Substitutions in an antibody Fv against a DUF1330 protein

The starting design was an antibody Fv modelled against a DUF1330 domain-containing protein from Paenibacillaceae. All structures and binding effects described here were computed, and none was measured in a laboratory.

Target sequence: MNAYALMVEYRIEEEARADYLALIGRLAEGGVPVSLYEGTDQPNLFVEIWPAASEEEARACQEERLSERSPWVGIGGMVAGGRSRIHAWTFKPSLGRRPLA

Starting Fv: VH: EVQLQESGPGLVQPSQSLSITCTVSGFSSKYFNDHWVRQSPGKGLEWLGVITVTNLRLYNAAFISRLSISKDNSKSQVFFKMNSLQTNDTAIYFCVRIDLEDRDFEYWGQGTLVTVSA VL: DVLMTQTPLSLPVSLGDQASISCRSSQTVVYNEDLVALEWYLQKPGQSPKLLIYKVSNLVSGVPDRFSGSGSGTDFTLKISRVEAADLGVYYCFQLFDIPYTFGGGTKLEIK

Binder residues are marked HC (heavy chain) or LC (light chain) and numbered sequentially along each chain. Unmarked residues belong to the target.

The HC CDR2 loop lay against Ala60 and Glu64, with HC Leu56 and Leu58 reaching a hydrophobic patch of Leu27, Val32 and Pro71. HC CDR3 formed salt bridges with Glu68 and Arg69. LC CDR1 ran along Asp19 and the glycine-rich stretch around Gly77, while LC CDR3 met Arg26. Each variant was built from and compared with the best design so far, called the reference.

1. HC I98D with LC Y31W was predicted to be very harmful. HC Asp98 gained a salt bridge to Arg69, which the isoleucine had only rested against. LC Trp31, however, lost the tyrosine's hydrogen bonds to Asp19 and Gly77 and lay against Gly74 and Gly77 instead. Those losses, or the cost of burying a charge, may have outweighed the new pairing.

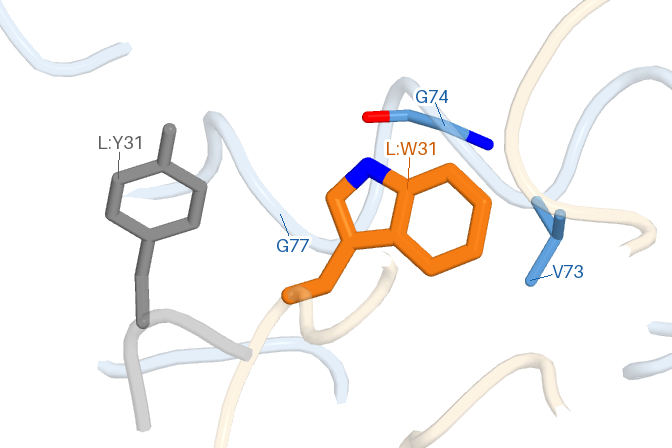
LC Y31W near Val73, Gly74 and Gly77, with the old binder laid onto the new pose (old side chain gray, new one orange, target residues blue). Only one of the repeated predictions is pictured each time, with dashes for its possible hydrogen bonds; some don't hold up in repeat predictions, and the text doesn't count them.

2. With HC L58E/L100F, predicted affinity fell steeply. HC Leu58 had covered Leu27 and Pro71, and HC Leu100 had leaned on Glu64. The variant could not be placed reliably, so its contacts are unknown, but a carboxylate would be expected to suit the hydrophobic patch poorly.

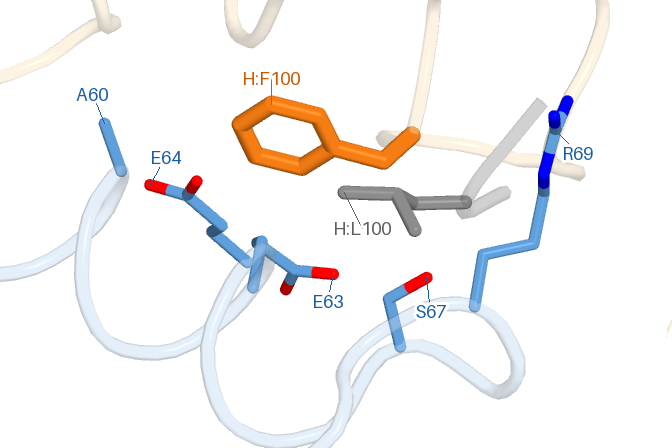
HC L100F beside Ala60, Glu63, Glu64, Ser67 and Arg69.

3. Computed binding went down for HC V53Y with LC T28N. HC Val53 had touched Ala60 and Glu64, whereas the tyrosine kept only Ala60, perhaps because its ring fitted less well against the helix. LC position 28 only grazed Asp19 before and after.

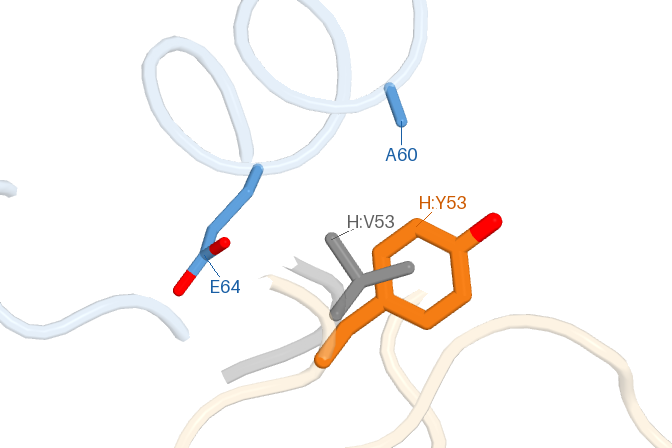
HC V53Y with Ala60 and Glu64.

4. HC E101R/F105T was predicted to be helpful, and both substitutions entered the reference. HC Glu101 had hovered near the like-charged Glu63, and arginine turned that into a salt bridge. HC Thr105 hydrogen-bonded to Arg69 through its backbone, where the phenylalanine had made little contact. The charge reversal is an appealing explanation, though it was not tested alone. Elsewhere, LC Tyr31 let go of Asp19.

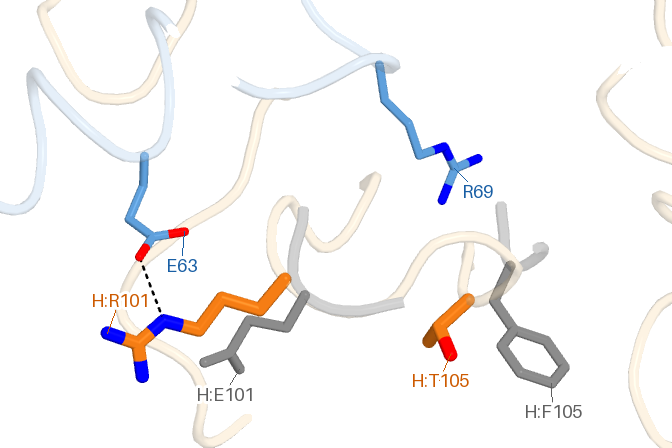
HC E101R/F105T with Glu63 and Arg69.

5. The predicted effect of HC Y31S/D102L was negative. HC Ser31 hydrogen-bonded to Glu63 but gave up the tyrosine's contact with Ala60. HC Leu102 lost the backbone hydrogen bond that the aspartate had made to Arg69. The new bond apparently did not make up for these losses.

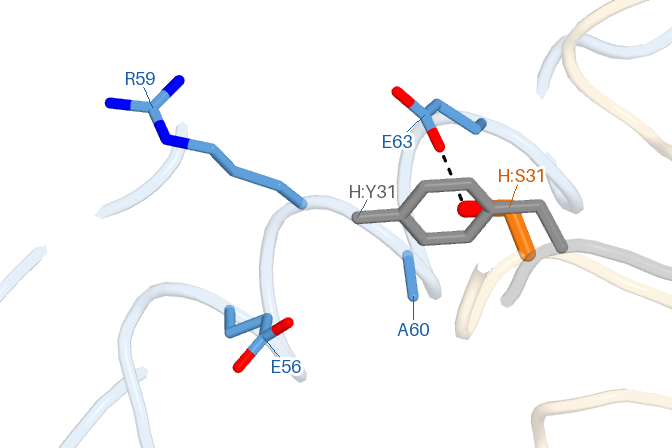
HC Y31S near Glu56, Arg59, Ala60 and Glu63.

6. Predicted affinity dropped sharply for HC L56E with LC Y31L/L35V. In the reference, HC Leu56 nestled among Leu27, Gly30, Val32, Pro71 and Trp72, LC Tyr31 lay over Gly74 and Gly77, and LC Leu35 touched Val73. No dependable binding arrangement emerged for the variant. Putting a charge into the nonpolar site of HC Leu56 is a plausible cause.

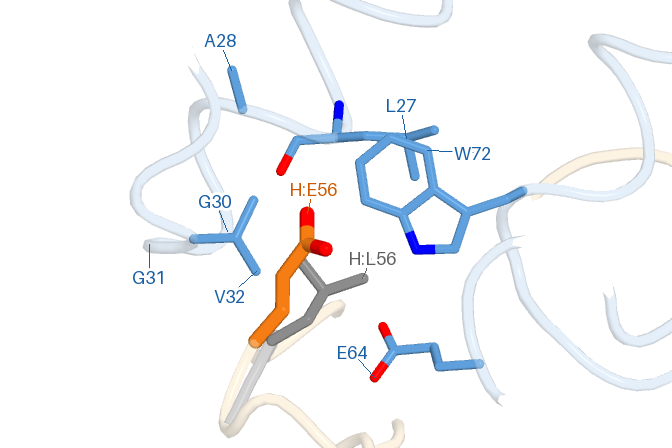
HC L56E near Leu27, Gly30, Val32 and Trp72, with the variant laid onto the earlier design's pose.

7. HC L58E/I98Q/E106W had a strongly negative predicted effect, and its position on the target was uncertain. It replaced the leucine over Leu27 and Pro71, the isoleucine against Arg69 and a glutamate paired with that arginine. HC L58E had again accompanied a large loss, though never on its own.

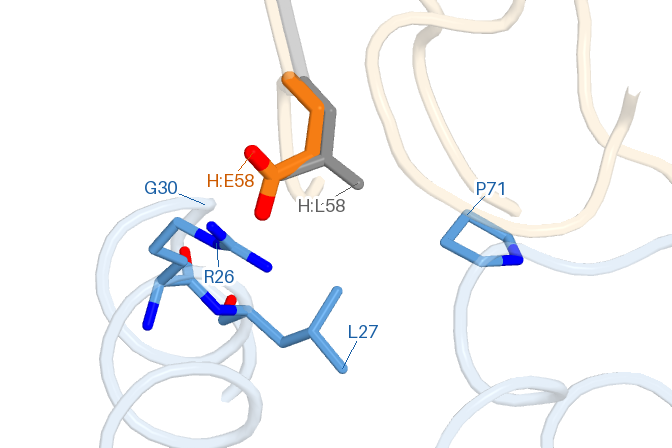
HC L58E near Arg26, Leu27, Gly30 and Pro71, with the variant laid onto the earlier design's pose.

8. Computed binding went far down with HC L100W/T105I and LC K55L. HC Trp100 kept the leucine's contacts, added Glu63 and hydrogen-bonded to Glu64. But HC Ile105 lost the backbone bond to Arg69, and LC Leu55 could not keep the lysine's salt bridge to Glu68. HC Thr54 also left Glu64, hinting that the bulky indole disturbed its neighbours.

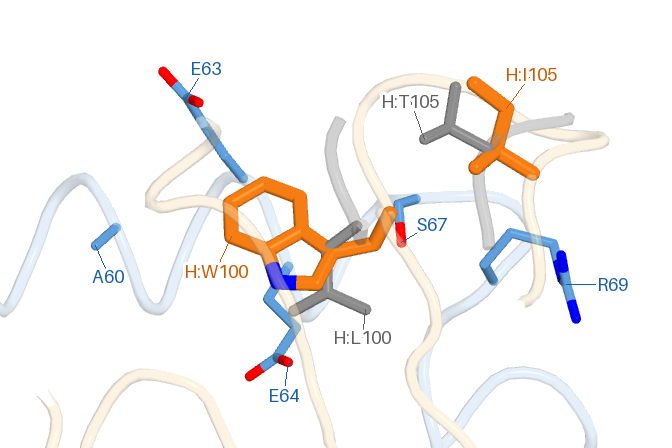
HC L100W/T105I with Glu63, Glu64, Ser67 and Arg69.

9. For HC L100I with LC Y31R/L35F, predicted affinity rose greatly, and all three substitutions were carried forward. HC Ile100 extended the leucine's contacts to Glu63 and made a backbone hydrogen bond to Ser67. LC Arg31 formed a salt bridge with Asp19, which the reference's tyrosine no longer reached, and also bonded to the Gly77 backbone and touched Met78. LC Phe35 spread from Val73 onto Gly74, where the lack of a side chain leaves room for a ring. Their separate contributions are unknown.

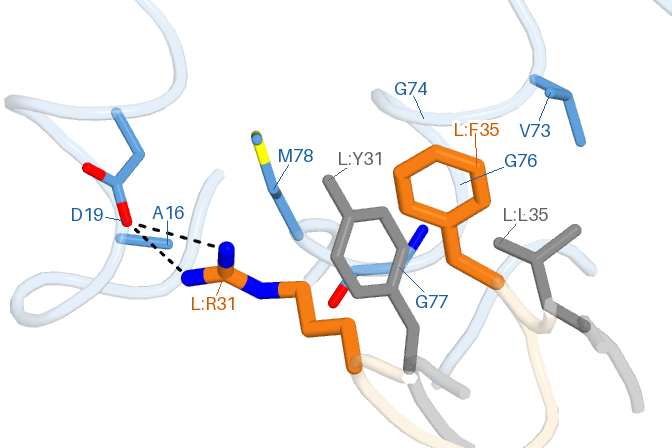
LC Y31R/L35F with Asp19, Val73, Gly74, Gly77 and Met78.

10. HC L56I/L58R with LC R31P was predicted to be severely harmful. The binder shifted, and HC Ile56 touched only Val32 and Pro33, abandoning most of the leucine's site. HC Arg58 traded nonpolar contact with Leu27 and Pro71 for a hydrogen bond to the Leu27 backbone. LC Pro31 kept none of the arginine's interactions. Losses on both chains probably added up.

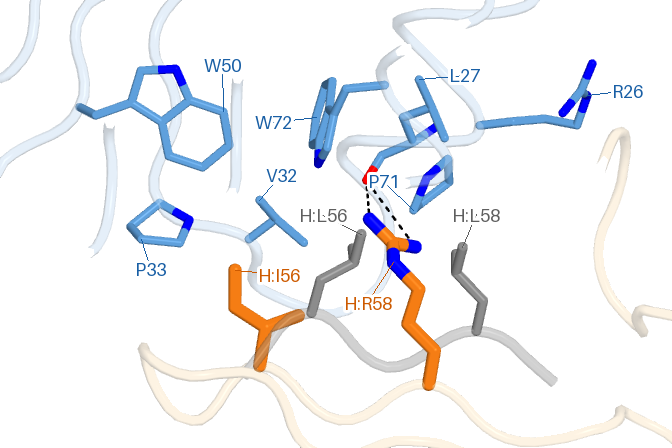
HC L56I/L58R near Leu27, Val32, Pro33, Pro71 and Trp72.

11. Computed binding held about level with HC I98V/D102N, and the reference stayed. HC Val98 rested against Arg69 as isoleucine had. HC Asn102 lost the salt bridge that the aspartate made to Arg69 in this reference, suggesting that this pairing was dispensable.

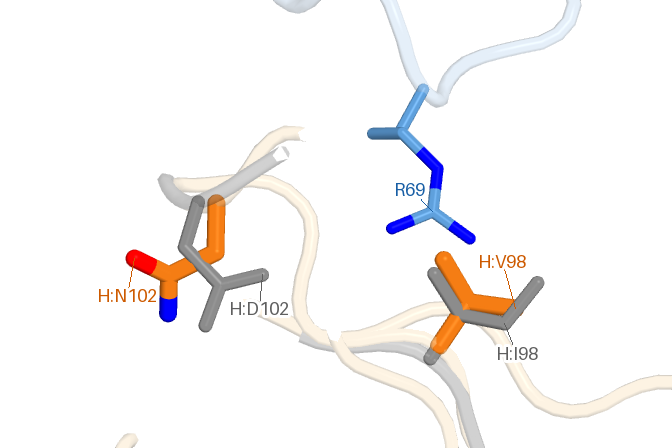
HC I98V/D102N beside Arg69.

12. The predicted effect of HC I100E with LC Y101L was strongly negative. HC Glu100 lost the isoleucine's backbone bond to Ser67 and brought its charge close to Glu64, where repulsion is likely. LC Leu101 gave up only the tyrosine's faint contact with Pro71, although it may also have altered packing within the Fv.

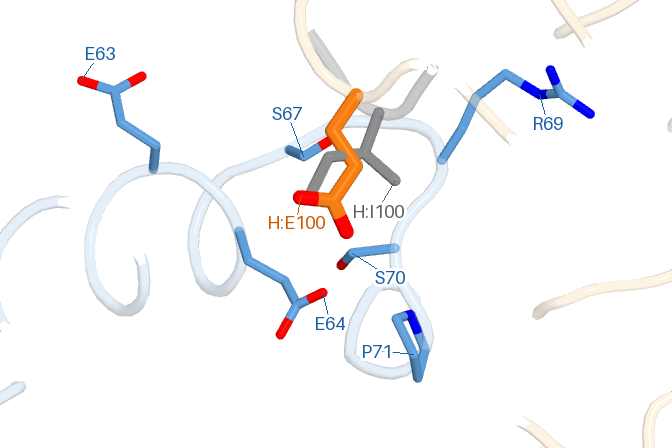
HC I100E near Glu63, Glu64, Ser67 and Arg69.

13. HC Y31R with LC R31P made predicted affinity fall a long way. HC Arg31 gained a salt bridge to Glu63 while losing the tyrosine's contact with Ala60. LC Pro31 lost the Asp19 salt bridge and the Gly77 hydrogen bond. Proline has neither a charge nor a hydrogen-bond donor, which may explain why both variants carrying it fared badly.

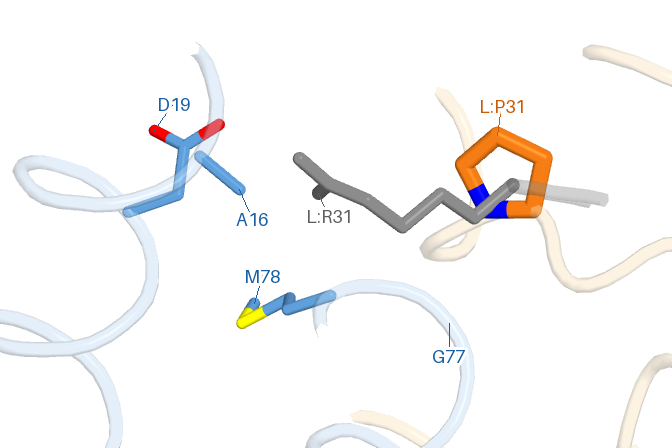
LC R31P with Ala16, Asp19, Gly77 and Met78.

14. HC D104W/E106L with LC I99F was predicted to be harmless but no real gain, so it was not kept. HC Trp104 lay against Glu68 and Arg69, where the aspartate had only brushed the latter. LC Phe99 reached beyond Arg26 to Leu27 and Pro71. HC Leu106 lost the glutamate's salt bridge to Arg69, though LC Glu39 gained one. Gains and losses may have cancelled.

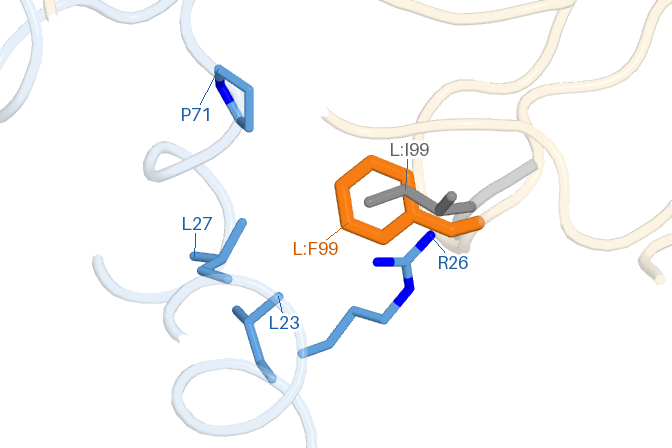
LC I99F near Leu23, Arg26, Leu27 and Pro71.

15. With HC L58V and LC N32T, computed binding went down. The shorter HC Val58 kept Pro71 but no longer reached Leu27, and LC Thr32 lost the asparagine's hydrogen bond to the Gly77 backbone. Side-chain length may have mattered at both positions.

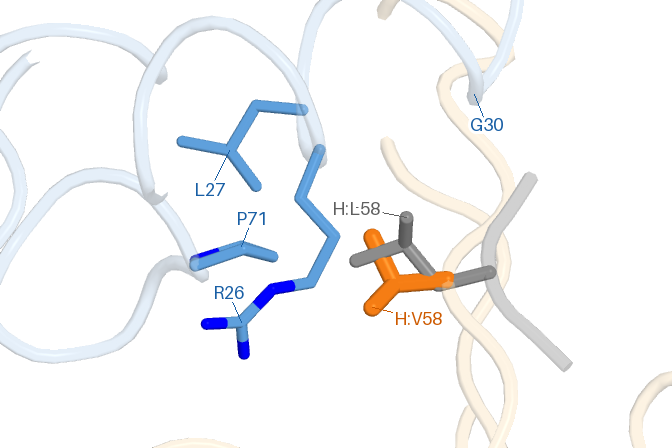
HC L58V near Arg26, Leu27, Gly30 and Pro71.

16. HC T52I/E106W was predicted to be highly harmful. HC Ile52 added contact with Trp72 but lacked the hydroxyl that had bonded to Glu64. HC Trp106 lay against Arg69 without a salt bridge. Since variant 14 had tolerated losing that bridge, the missing hydroxyl or the tryptophan's bulk seems a likelier cause.

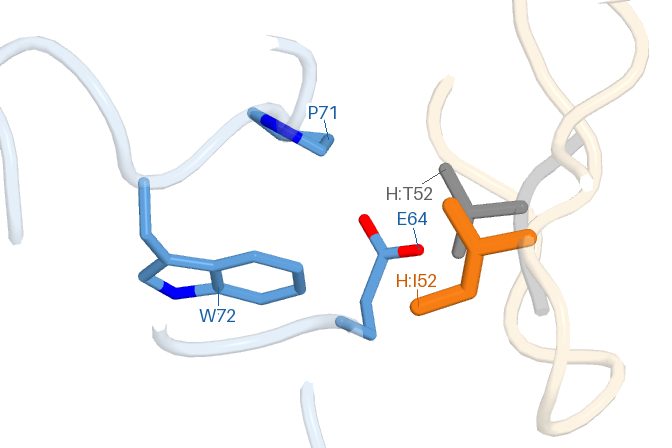
HC T52I with Glu64, Pro71 and Trp72.

The best design overall was variant 9, carrying HC L100I/E101R/F105T and LC Y31R/L35F. Its predicted binding was far better than that of the starting design, and its interface was modelled with confidence.

Final Fv: VH: EVQLQESGPGLVQPSQSLSITCTVSGFSSKYFNDHWVRQSPGKGLEWLGVITVTNLRLYNAAFISRLSISKDNSKSQVFFKMNSLQTNDTAIYFCVRIDIRDRDTEYWGQGTLVTVSA VL: DVLMTQTPLSLPVSLGDQASISCRSSQTVVRNEDFVALEWYLQKPGQSPKLLIYKVSNLVSGVPDRFSGSGSGTDFTLKISRVEAADLGVYYCFQLFDIPYTFGGGTKLEIK

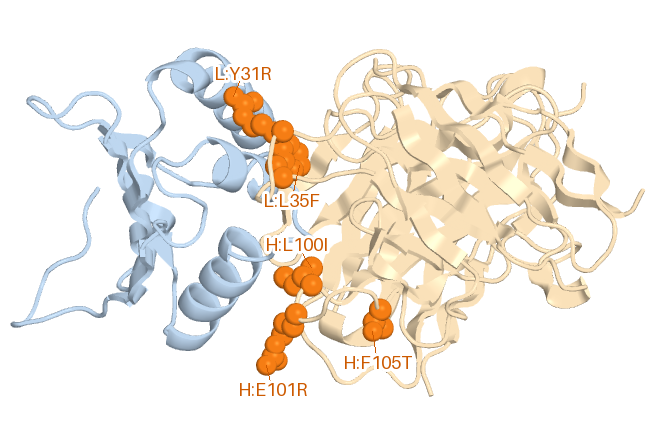
The whole final complex, with the target pale blue, the binder pale orange and the side chains that differ from the start as orange spheres.

Substitutions always came in groups, so the preferences at single positions are inferences. The predictions favor positive charges facing the target's acidic residues: LC Arg31 at Asp19, HC Arg101 at Glu63 and LC Lys55 at Glu68. They favor leucines at HC 56 and 58 over the Leu27 and Pro71 patch. Around Ala60 and Glu64, they favor tyrosine at HC 31, a small hydroxyl at HC 52 and compact hydrophobic side chains at HC 53 and 100. The glycine-rich stretch appears to suit an aromatic ring at LC 35 and a hydrogen-bonding asparagine at LC 32.

Arg69 was surrounded by HC CDR3, including a backbone bond from HC Thr105, but the salt bridges from HC 102 and 106 each seemed expendable. The predictions argue against charges in the hydrophobic patch, an acid or a large ring at HC 100, tryptophan at HC 106, and proline or bulky nonpolar residues at LC 31.